Engineer: The target is 2-amino-4-hydroxy-6-hydroxymethyldihydropteridine pyrophosphokinase from Bacteroidota: MNTAIVMLGSNYNKEDNIEIAKAKLNEYFEILRESSLMHTEPIGQKYKTKFLNQAVQLFSDESARDTIRHFKNIENDLGRSAQTNIAGVVPIDIDLIFWNGKQKRSDYDKYDFVKQCVDEIIDRSKFKIQD

The starting antibody Fv is: VH: EVQLVESGGGLVQPGGSLRLSCAASGFTISDSLMSWVRQAPGKGLEWVASIRAGYDLTDYADSVKGRFTISADTSKNTAYLQMNSLRAEDTAVYYCARVGEPLGPLDLWGQGTLVTVSS VL: DIQMTQSPSSLSASVGDRVTITCRASQDIESKLAWYQQKPGKAPKLLIYSASSLQSGVPSRFSGSGSGTDFTLTISSLQPEDFATYYCQQKYRRLFTFGQGTKVEIK

The two are predicted to dock like this:
């Protein structure tokens, strides 16, 4: 059993796409915990609309690589494409932040909203951060 | 030695109830995904329910949803299947199995316990 | 739900024969397939996981192949102890399903 903490983000049909993404994740993985939803301003110059964000803790019996492949397939199923990317539209992003306590993205250290969402999960679970 | 031992099967009338137990030894079920799989006489294997022990995360086949409840007691290293509103089509040998790693095959099976639902 | 269809439903074979059993998934399951052997009155036993990986303690005459939707279990030289029923199972979705089984009988 592997434990993952992922960040969901959307700037288009935000509430619906986050709920659909969680339903699709639950086809492959057990979802144990969810953070509060958090609205944020877009990061960088590409995106003009506000994001809705949420962290989830899930269990996977697959490798990290295969788990990330499911995330990419779900992103594509919800309409991620070259056209939406050029338009600055993010139907859904699913980013692996921690895998078995090991940090996989610097976003946790860089962005207050990532740290806040993820910390809601870490403070309420058996999950331990590895150095 | 690593093993699973089912118990609690027997003869019961339609509409009755029965509780199955699955005692694990040689490993701890705390983080294991434990499953019940049944086999009607002369028929194939059918998944019934699963639980991530220690987290109370459960799944059920549509055929048993609302009638059966899977649970686990990690202090006793035992999983349970509470079967209510039993029907003739629930007649089967019930196996307890562990979902192993990687990729989740059922790598450990008990010997099974027979449940007969008959008027 | 992902349906798993096995072929044939039964077959008769002699000791020493090469036996091939197929399993077809209703959708792409990558290589997330397991094979089980079951003898009468006994619990199933895992043979193959991840479509082609042999479980520890399983004889090398058993092999698995395939990906996507079409999978094969092969017994290269059938032995007396191999007369059993064989099941495939998908593990692509969290809610897993079995094939209907293939009975291998002695002739």
């Amino acid at each position: 059993m592997n434990t993952a903490i992922v960040m969901l983000g959307s700037n288009y049909n935000k509430e619906d796409n986050i709920e659909i993404a969680k339903a699709k994740l639950n086809e492959y993985f057990e979802i144990l915990r969810e953070s509060s939803l958090m609205h944020t301003e877009p990061i960088g110059q590409k995106y003009k609309t506000k994001f809705l964000n949420q962290a989830v803790q899930l269990f996977s019996d697959e490798s990290a690589r295969d788990t990330i492949r499911h995330f990419k397939n779900i992103e594509n199923d919800l309409g991620r494409s070259a056209q939406t990317n050029i338009a600055g539209v993010v139907p859904i992003d699913i980013d692996l932040i921690f895998w078995n306590g090991k940090q996989k993205r610097s976003d946790y250290d860089k962005y207050d909203f990532v740290k806040q969402c993820v910390d809601e999960i870490i403070d309420r679970s058996k999950f331990k951060i590895q150095d | 030695e690593v093993q699973l031992v089912e118990s609690g099967g027997g003869l019961v009338q339609p509409g009755g109830s029965l509780r199955l137990s699955c005692a694990a030894s040689g490993f701890t079920i705390s983080d294991s995904l434990m499953s019940w799989v049944r086999q009607a006489p002369g028929k194939g294997l059918e998944w019934v329910a699963s639980i991530r022990a220690g987290y109370d995360l459960t799944d059920y086949a549509d055929s048993v949803k609302g009638r059966f409840t899977i649970s686990a007691d990690t202090s006793k290293n035992t999983a349970y299947l509470q079967m209510n509103s039993l029907r003739a089509e629930d007649t089967a040998v019930y196996y307890c199995a562990r979902v192993g790693e990687p990729l989740g095959p059922l790598d450990l099976w008990g010997q099974g316990t027979l449940v007969t639902v008959s008027s | 739900d992902i349906q798993m269809t096995q072929s044939p439903s039964s077959l008769s074979a002699s000791v020493g024969d090469r036996v091939t059993i197929t399993c077809r998934a209703s959708q792409d399951i990558e290589s997330k397939l397991a094979w089980y052997q079951q003898k009468p009155g006994k619990a199933p036993k895992l043979l193959i996981y991840s479509a082609s990986s042999l479980q520890s303690g399983v004889p090398s005459r058993f092999s698995g192949s395939g990906s996507g939707t079409d999978f094969t279990l092969t017994i290269s030289s059938l032995q007396p102890e191999d007369f059993a029923t064989y099941y495939c199972q998908q593990k692509y979705r969290r809610l897993f399903t079995f094939g209907q089984g293939t009975k291998v009988e002695i002739k």

Where do they meet?

Analyst: Numbering runs sequentially along each chain, without an antibody scheme. The heavy chain covers target M1, the strand residues E30, L32 and F59, and D61 in a loop. The light chain meets target N26 to E30, along with E62, D66, R69 and H70. The site mixes acidic side chains with hydrophobic patches. Every structure here, and every gain, loss or tie, is an estimate from computation rather than a measurement.

Engineer: Each mutant is compared with the incumbent, the best design so far. What does heavy L33F do in CDR-H1?

Analyst: It is predicted to weaken binding greatly. The leucine only grazes target E30 and D61, yet with phenylalanine no reliable binding mode emerges. A rigid ring may be too bulky here.

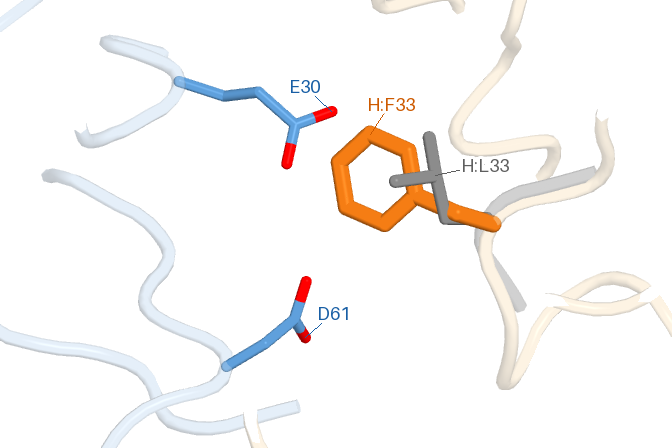
Heavy L33F near target E30 and D61, with the old side chain gray, the new one orange and target residues blue. Dashes in these pictures mark polar contacts in a single prediction; the text counts only contacts that most of the models share.

Engineer: And heavy D31W, in the same loop?

Analyst: Predicted affinity is far lower. The aspartate rests against target M1, while the tryptophan mutant has no dependable placement. The large indole possibly crowds the target's N-terminus.

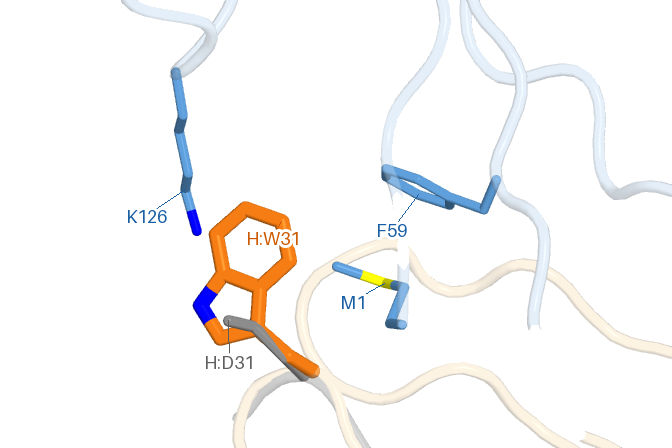
Heavy D31W with target M1, F59 and K126.

Engineer: What about heavy G54R in CDR-H2?

Analyst: That is computed to be highly unfavorable. The glycine makes no lasting target contact, so lost contacts cannot explain why the modelled complex becomes uncertain. The loop may need glycine's backbone freedom or small size.

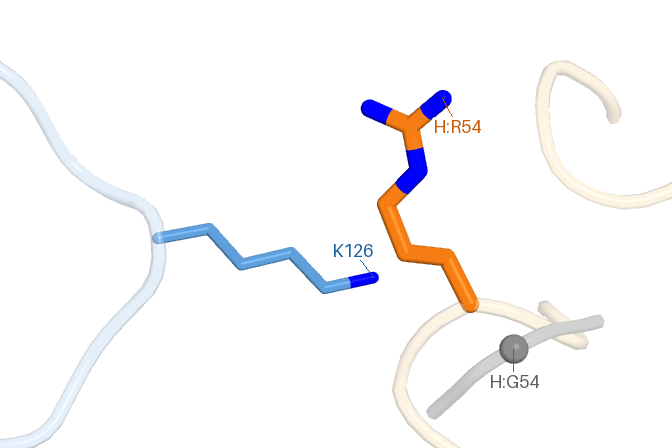
Heavy G54R with target K126.

Engineer: How does light R94K fare in CDR-L3?

Analyst: Predicted affinity is higher, and this mutant becomes the incumbent. Like arginine, lysine hydrogen-bonds to the side chain and backbone of target N26 and pairs backbone to backbone with E27. It gives up packing on target E30, but adds packing on N26 and E27 and a hydrogen bond to the F29 backbone. Its compact amine probably fits among these backbone oxygens better than a broad guanidinium.

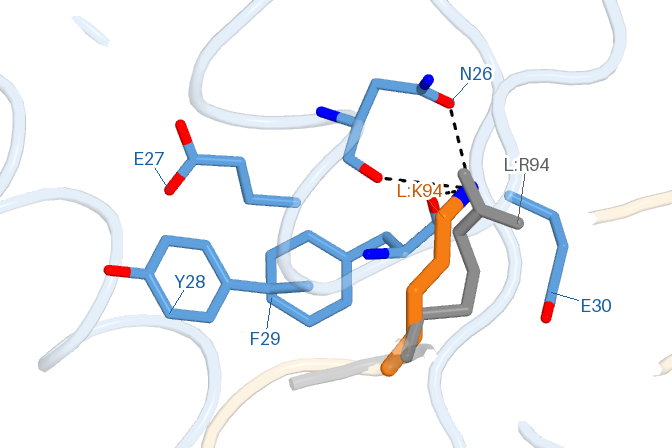
Light R94K with target N26, E27, Y28, F29 and E30.

Engineer: With that lysine in place, what does light K32H do in CDR-L1?

Analyst: It is predicted to weaken binding sharply. Light K32 forms salt bridges with target E62 and D66, despite lying near R69. With histidine the complex cannot be modelled confidently, probably because a shorter, mostly neutral side chain cannot serve both acids.

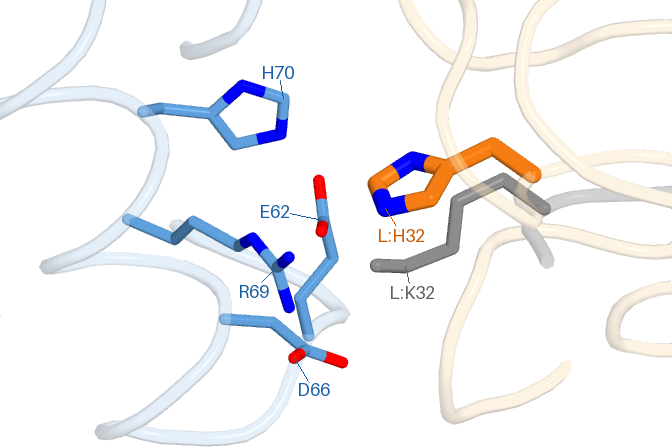
Light K32H with target E62, D66, R69 and H70.

Engineer: What happens with heavy L103D in CDR-H3?

Analyst: The edit is computed to be favorable, and it joins light K94 in the incumbent. Both residues make a backbone hydrogen bond with target D61. The aspartate also sits near target E62 and D66, which should be repulsive. Heavy E101 gains packing on target D61 while light K94 loses it on F29, but the contacts do not really explain the gain.

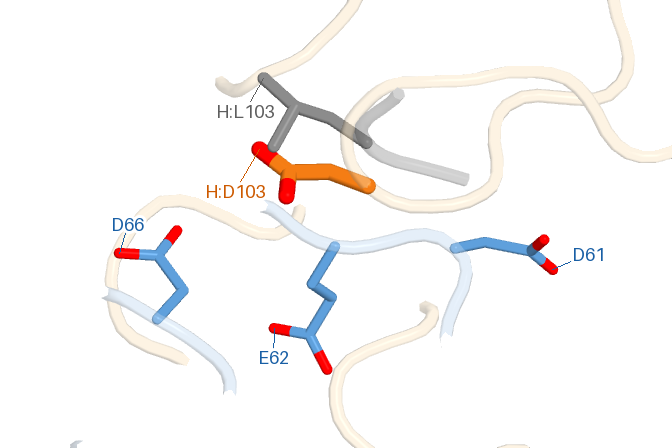
Heavy L103D with target D61, E62 and D66.

Engineer: And heavy R52T in CDR-H2?

Analyst: Predicted affinity falls a long way. The arginine lies against target M1 and F59 and forms salt bridges with E30 and D61. Threonine has neither the reach nor the charge, which plausibly explains why the mutant finds no convincing position on the target.

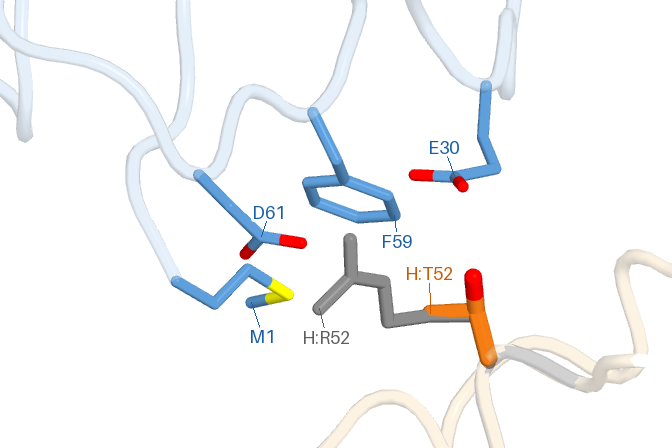
Heavy R52T with target M1, E30, F59 and D61.

Engineer: What does light Y92M do in CDR-L3?

Analyst: It is computed to be strongly unfavorable. Tyrosine packs against target Y28 and H70, whereas methionine keeps only H70. The backbone bond from heavy D103 to target D61 also disappears. A flat ring seems better suited to spanning the two aromatic residues than a flexible chain.

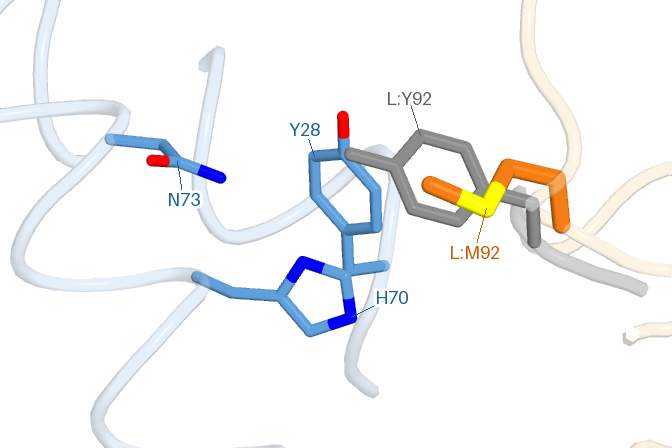
Light Y92M with target Y28, H70 and N73.

Engineer: And its neighbor, with light K91Y?

Analyst: This mutant has lower predicted affinity. The lysine only brushes target D61, and tyrosine makes no persistent contact. Some close approaches between acids are relieved, without a net benefit. The positive charge may help offset the many carboxylates nearby.

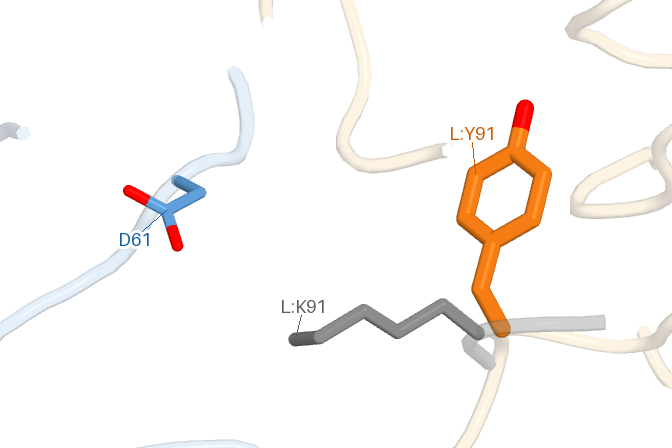
Light K91Y with target D61.

Engineer: How about heavy L57I in CDR-H2?

Analyst: Predicted affinity is about the same, so the incumbent keeps leucine. Both isomers pack against target E30, L32 and F59, suggesting that this patch accepts either branching pattern.

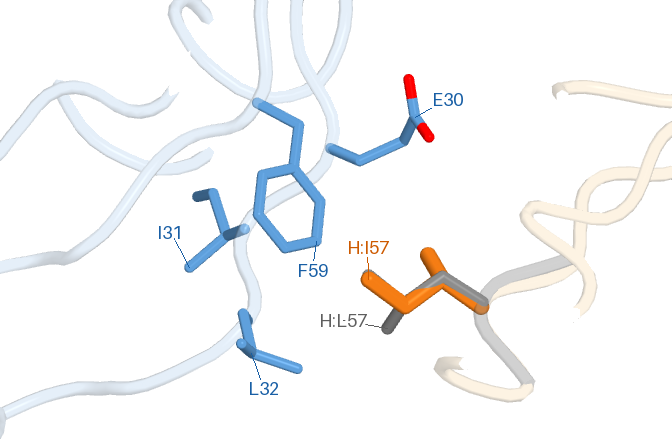
Heavy L57I with target E30, I31, L32 and F59.

Engineer: What comes of heavy G100N in CDR-H3?

Analyst: It is predicted to weaken binding severely. The glycine hardly reaches target D61, yet asparagine leaves the binding mode unresolved. The contacts give little explanation, though a side chain here might distort the loop.

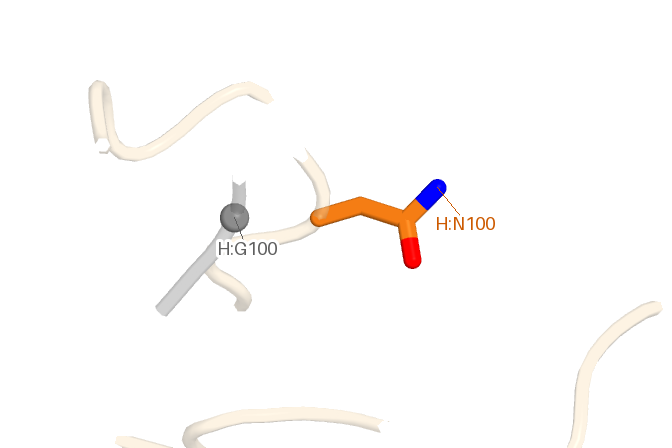
Close-up of heavy G100N, with no target residue near enough to be drawn.

Engineer: Returning to heavy position 103, what does D103F do?

Analyst: It is computed to be unfavorable. Phenylalanine keeps the backbone bond to target D61 and removes the charge near E62 and D66, but gains no packing. Since aspartate outperforms both leucine and phenylalanine, a small polar side chain may suit this spot better than a hydrophobic one.

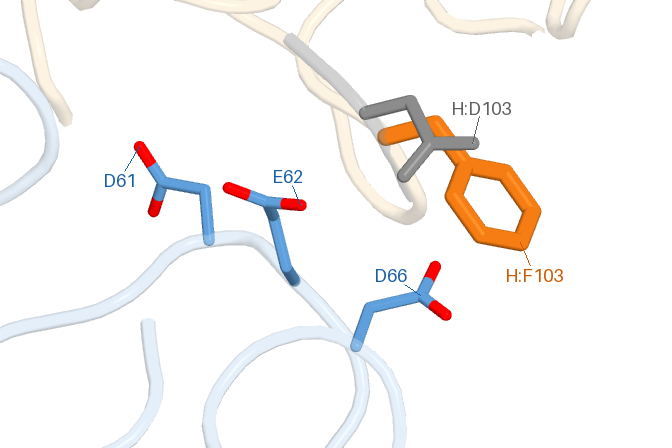
Heavy D103F with target D61, E62 and D66.

Engineer: And heavy Y55V in CDR-H2?

Analyst: Here predicted affinity is lower. In the incumbent, tyrosine covers target M1, L32 and F59. Valine retains L32 and F59 but misses M1, and heavy D31 loses that contact too. Light K91 gains a salt bridge with target D61, which apparently cannot make up for the reduced coverage.

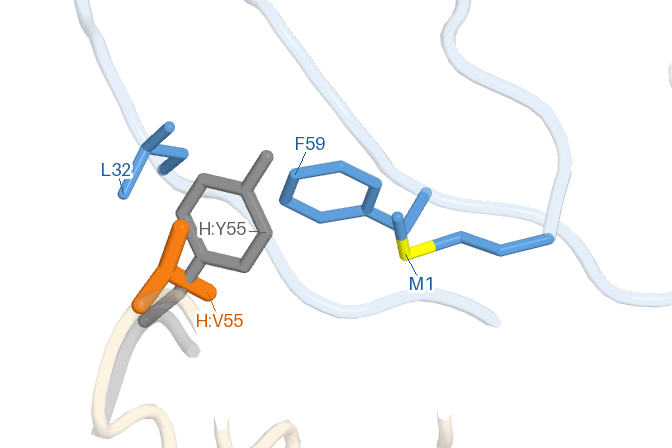
Heavy Y55V with target M1, L32 and F59.

Engineer: What does heavy E101L do in CDR-H3?

Analyst: It is computed to be roughly neutral, and the incumbent stands. The glutamate hydrogen-bonds to the backbone of target M1 and packs against the like-charged D61. Leucine holds no stable contact, but light K91 gains a salt bridge with target D61 and light K32 packs against D66. The gains and losses may cancel.

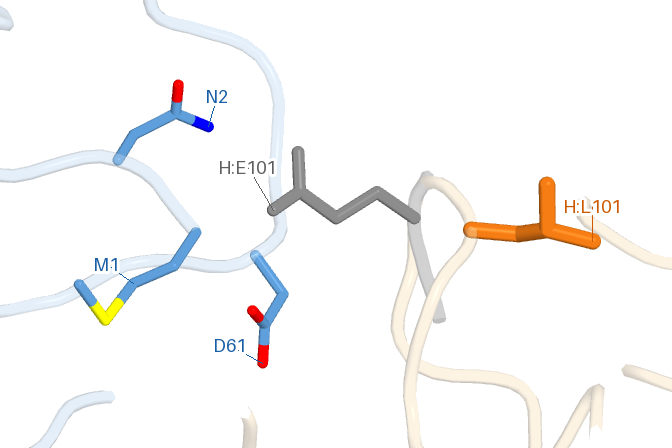
Heavy E101L with target M1, N2 and D61.

Engineer: How does heavy L57E compare?

Analyst: Predicted affinity is much lower. Leucine's packing on target E30, L32 and F59 gives way to a complex with no trustworthy arrangement. Glutamate would put a charge against hydrophobic residues and beside another acid, which probably explains why it is rejected where isoleucine is tolerated.

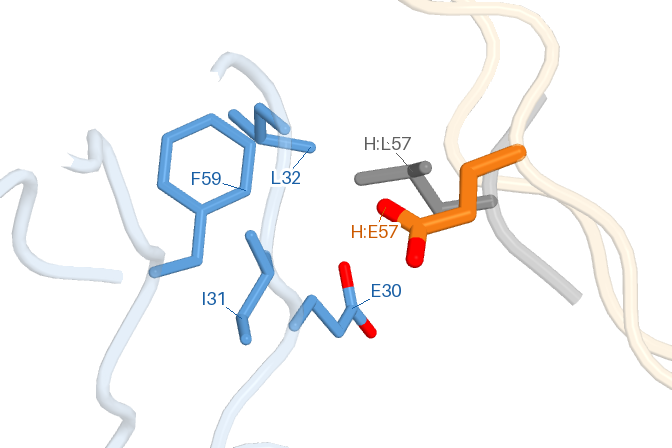
Heavy L57E with target E30, I31, L32 and F59.

Engineer: And light K94M?

Analyst: That edit is predicted to weaken binding drastically. The lysine hydrogen-bonds to target N26 and the F29 backbone, while the methionine mutant has no well-defined fit. Methionine is similar in length but lacks the charged hydrogen-bond donor that lysine and arginine share, so that group probably matters more than packing alone.

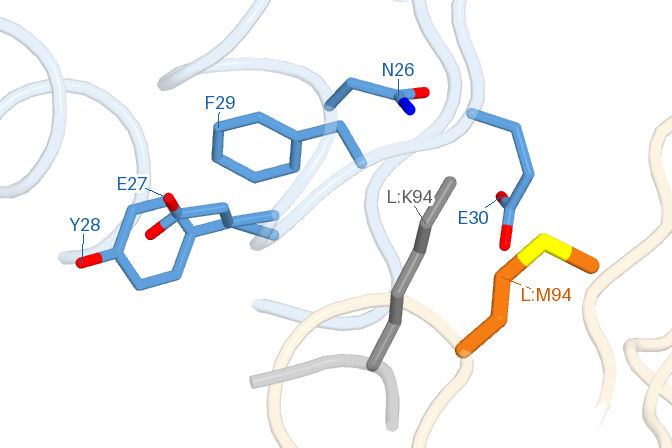
Light K94M with target N26, E27, Y28, F29 and E30.

Engineer: Which design comes out best overall?

Analyst: The one carrying light R94K and heavy L103D. Its predicted affinity is far higher than that of the start, although confidence in the modelled interface is only moderate. Its sequence is: VH: EVQLVESGGGLVQPGGSLRLSCAASGFTISDSLMSWVRQAPGKGLEWVASIRAGYDLTDYADSVKGRFTISADTSKNTAYLQMNSLRAEDTAVYYCARVGEPDGPLDLWGQGTLVTVSS VL: DIQMTQSPSSLSASVGDRVTITCRASQDIESKLAWYQQKPGKAPKLLIYSASSLQSGVPSRFSGSGSGTDFTLTISSLQPEDFATYYCQQKYRKLFTFGQGTKVEIK

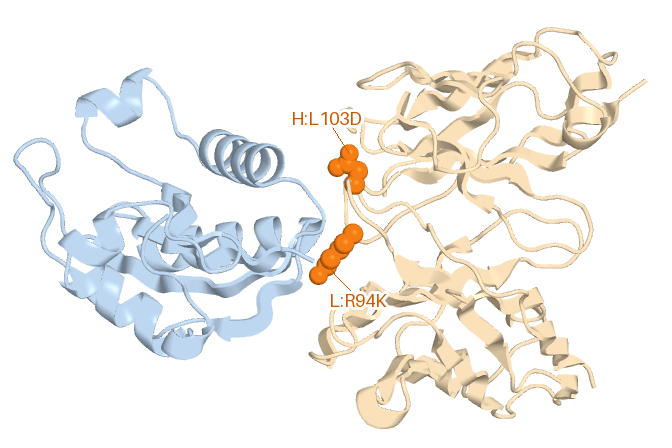
The whole final complex, with the target pale blue, the binder pale orange and the side chains that differ from the start as orange spheres.

Engineer: So what does this target want from a binder?

Analyst: The predictions favor long, positively charged side chains at the polar anchors: heavy R52 for target E30 and D61, light K32 for target E62 and D66, and light position 94 for target N26 and the adjoining backbone, where lysine beats arginine. Light K91 is also worth keeping. Light R93 and light E30 form salt bridges with target E27 and R69 respectively, but no mutant tests them.

For packing, they favor tyrosine at light 92 against target Y28 and H70, tyrosine at heavy 55 across target M1, L32 and F59, and leucine or isoleucine at heavy 57. Aspartate is preferred at heavy 103 despite its acidic neighbors, while heavy 101 accepts glutamate or leucine.

They argue against removing the anchoring charges, replacing those tyrosines with smaller aliphatic residues, putting an acid at heavy 57, or adding large rings at heavy 31 and 33. They also favor keeping heavy G54 and G100, which appear to matter even with little or no target contact.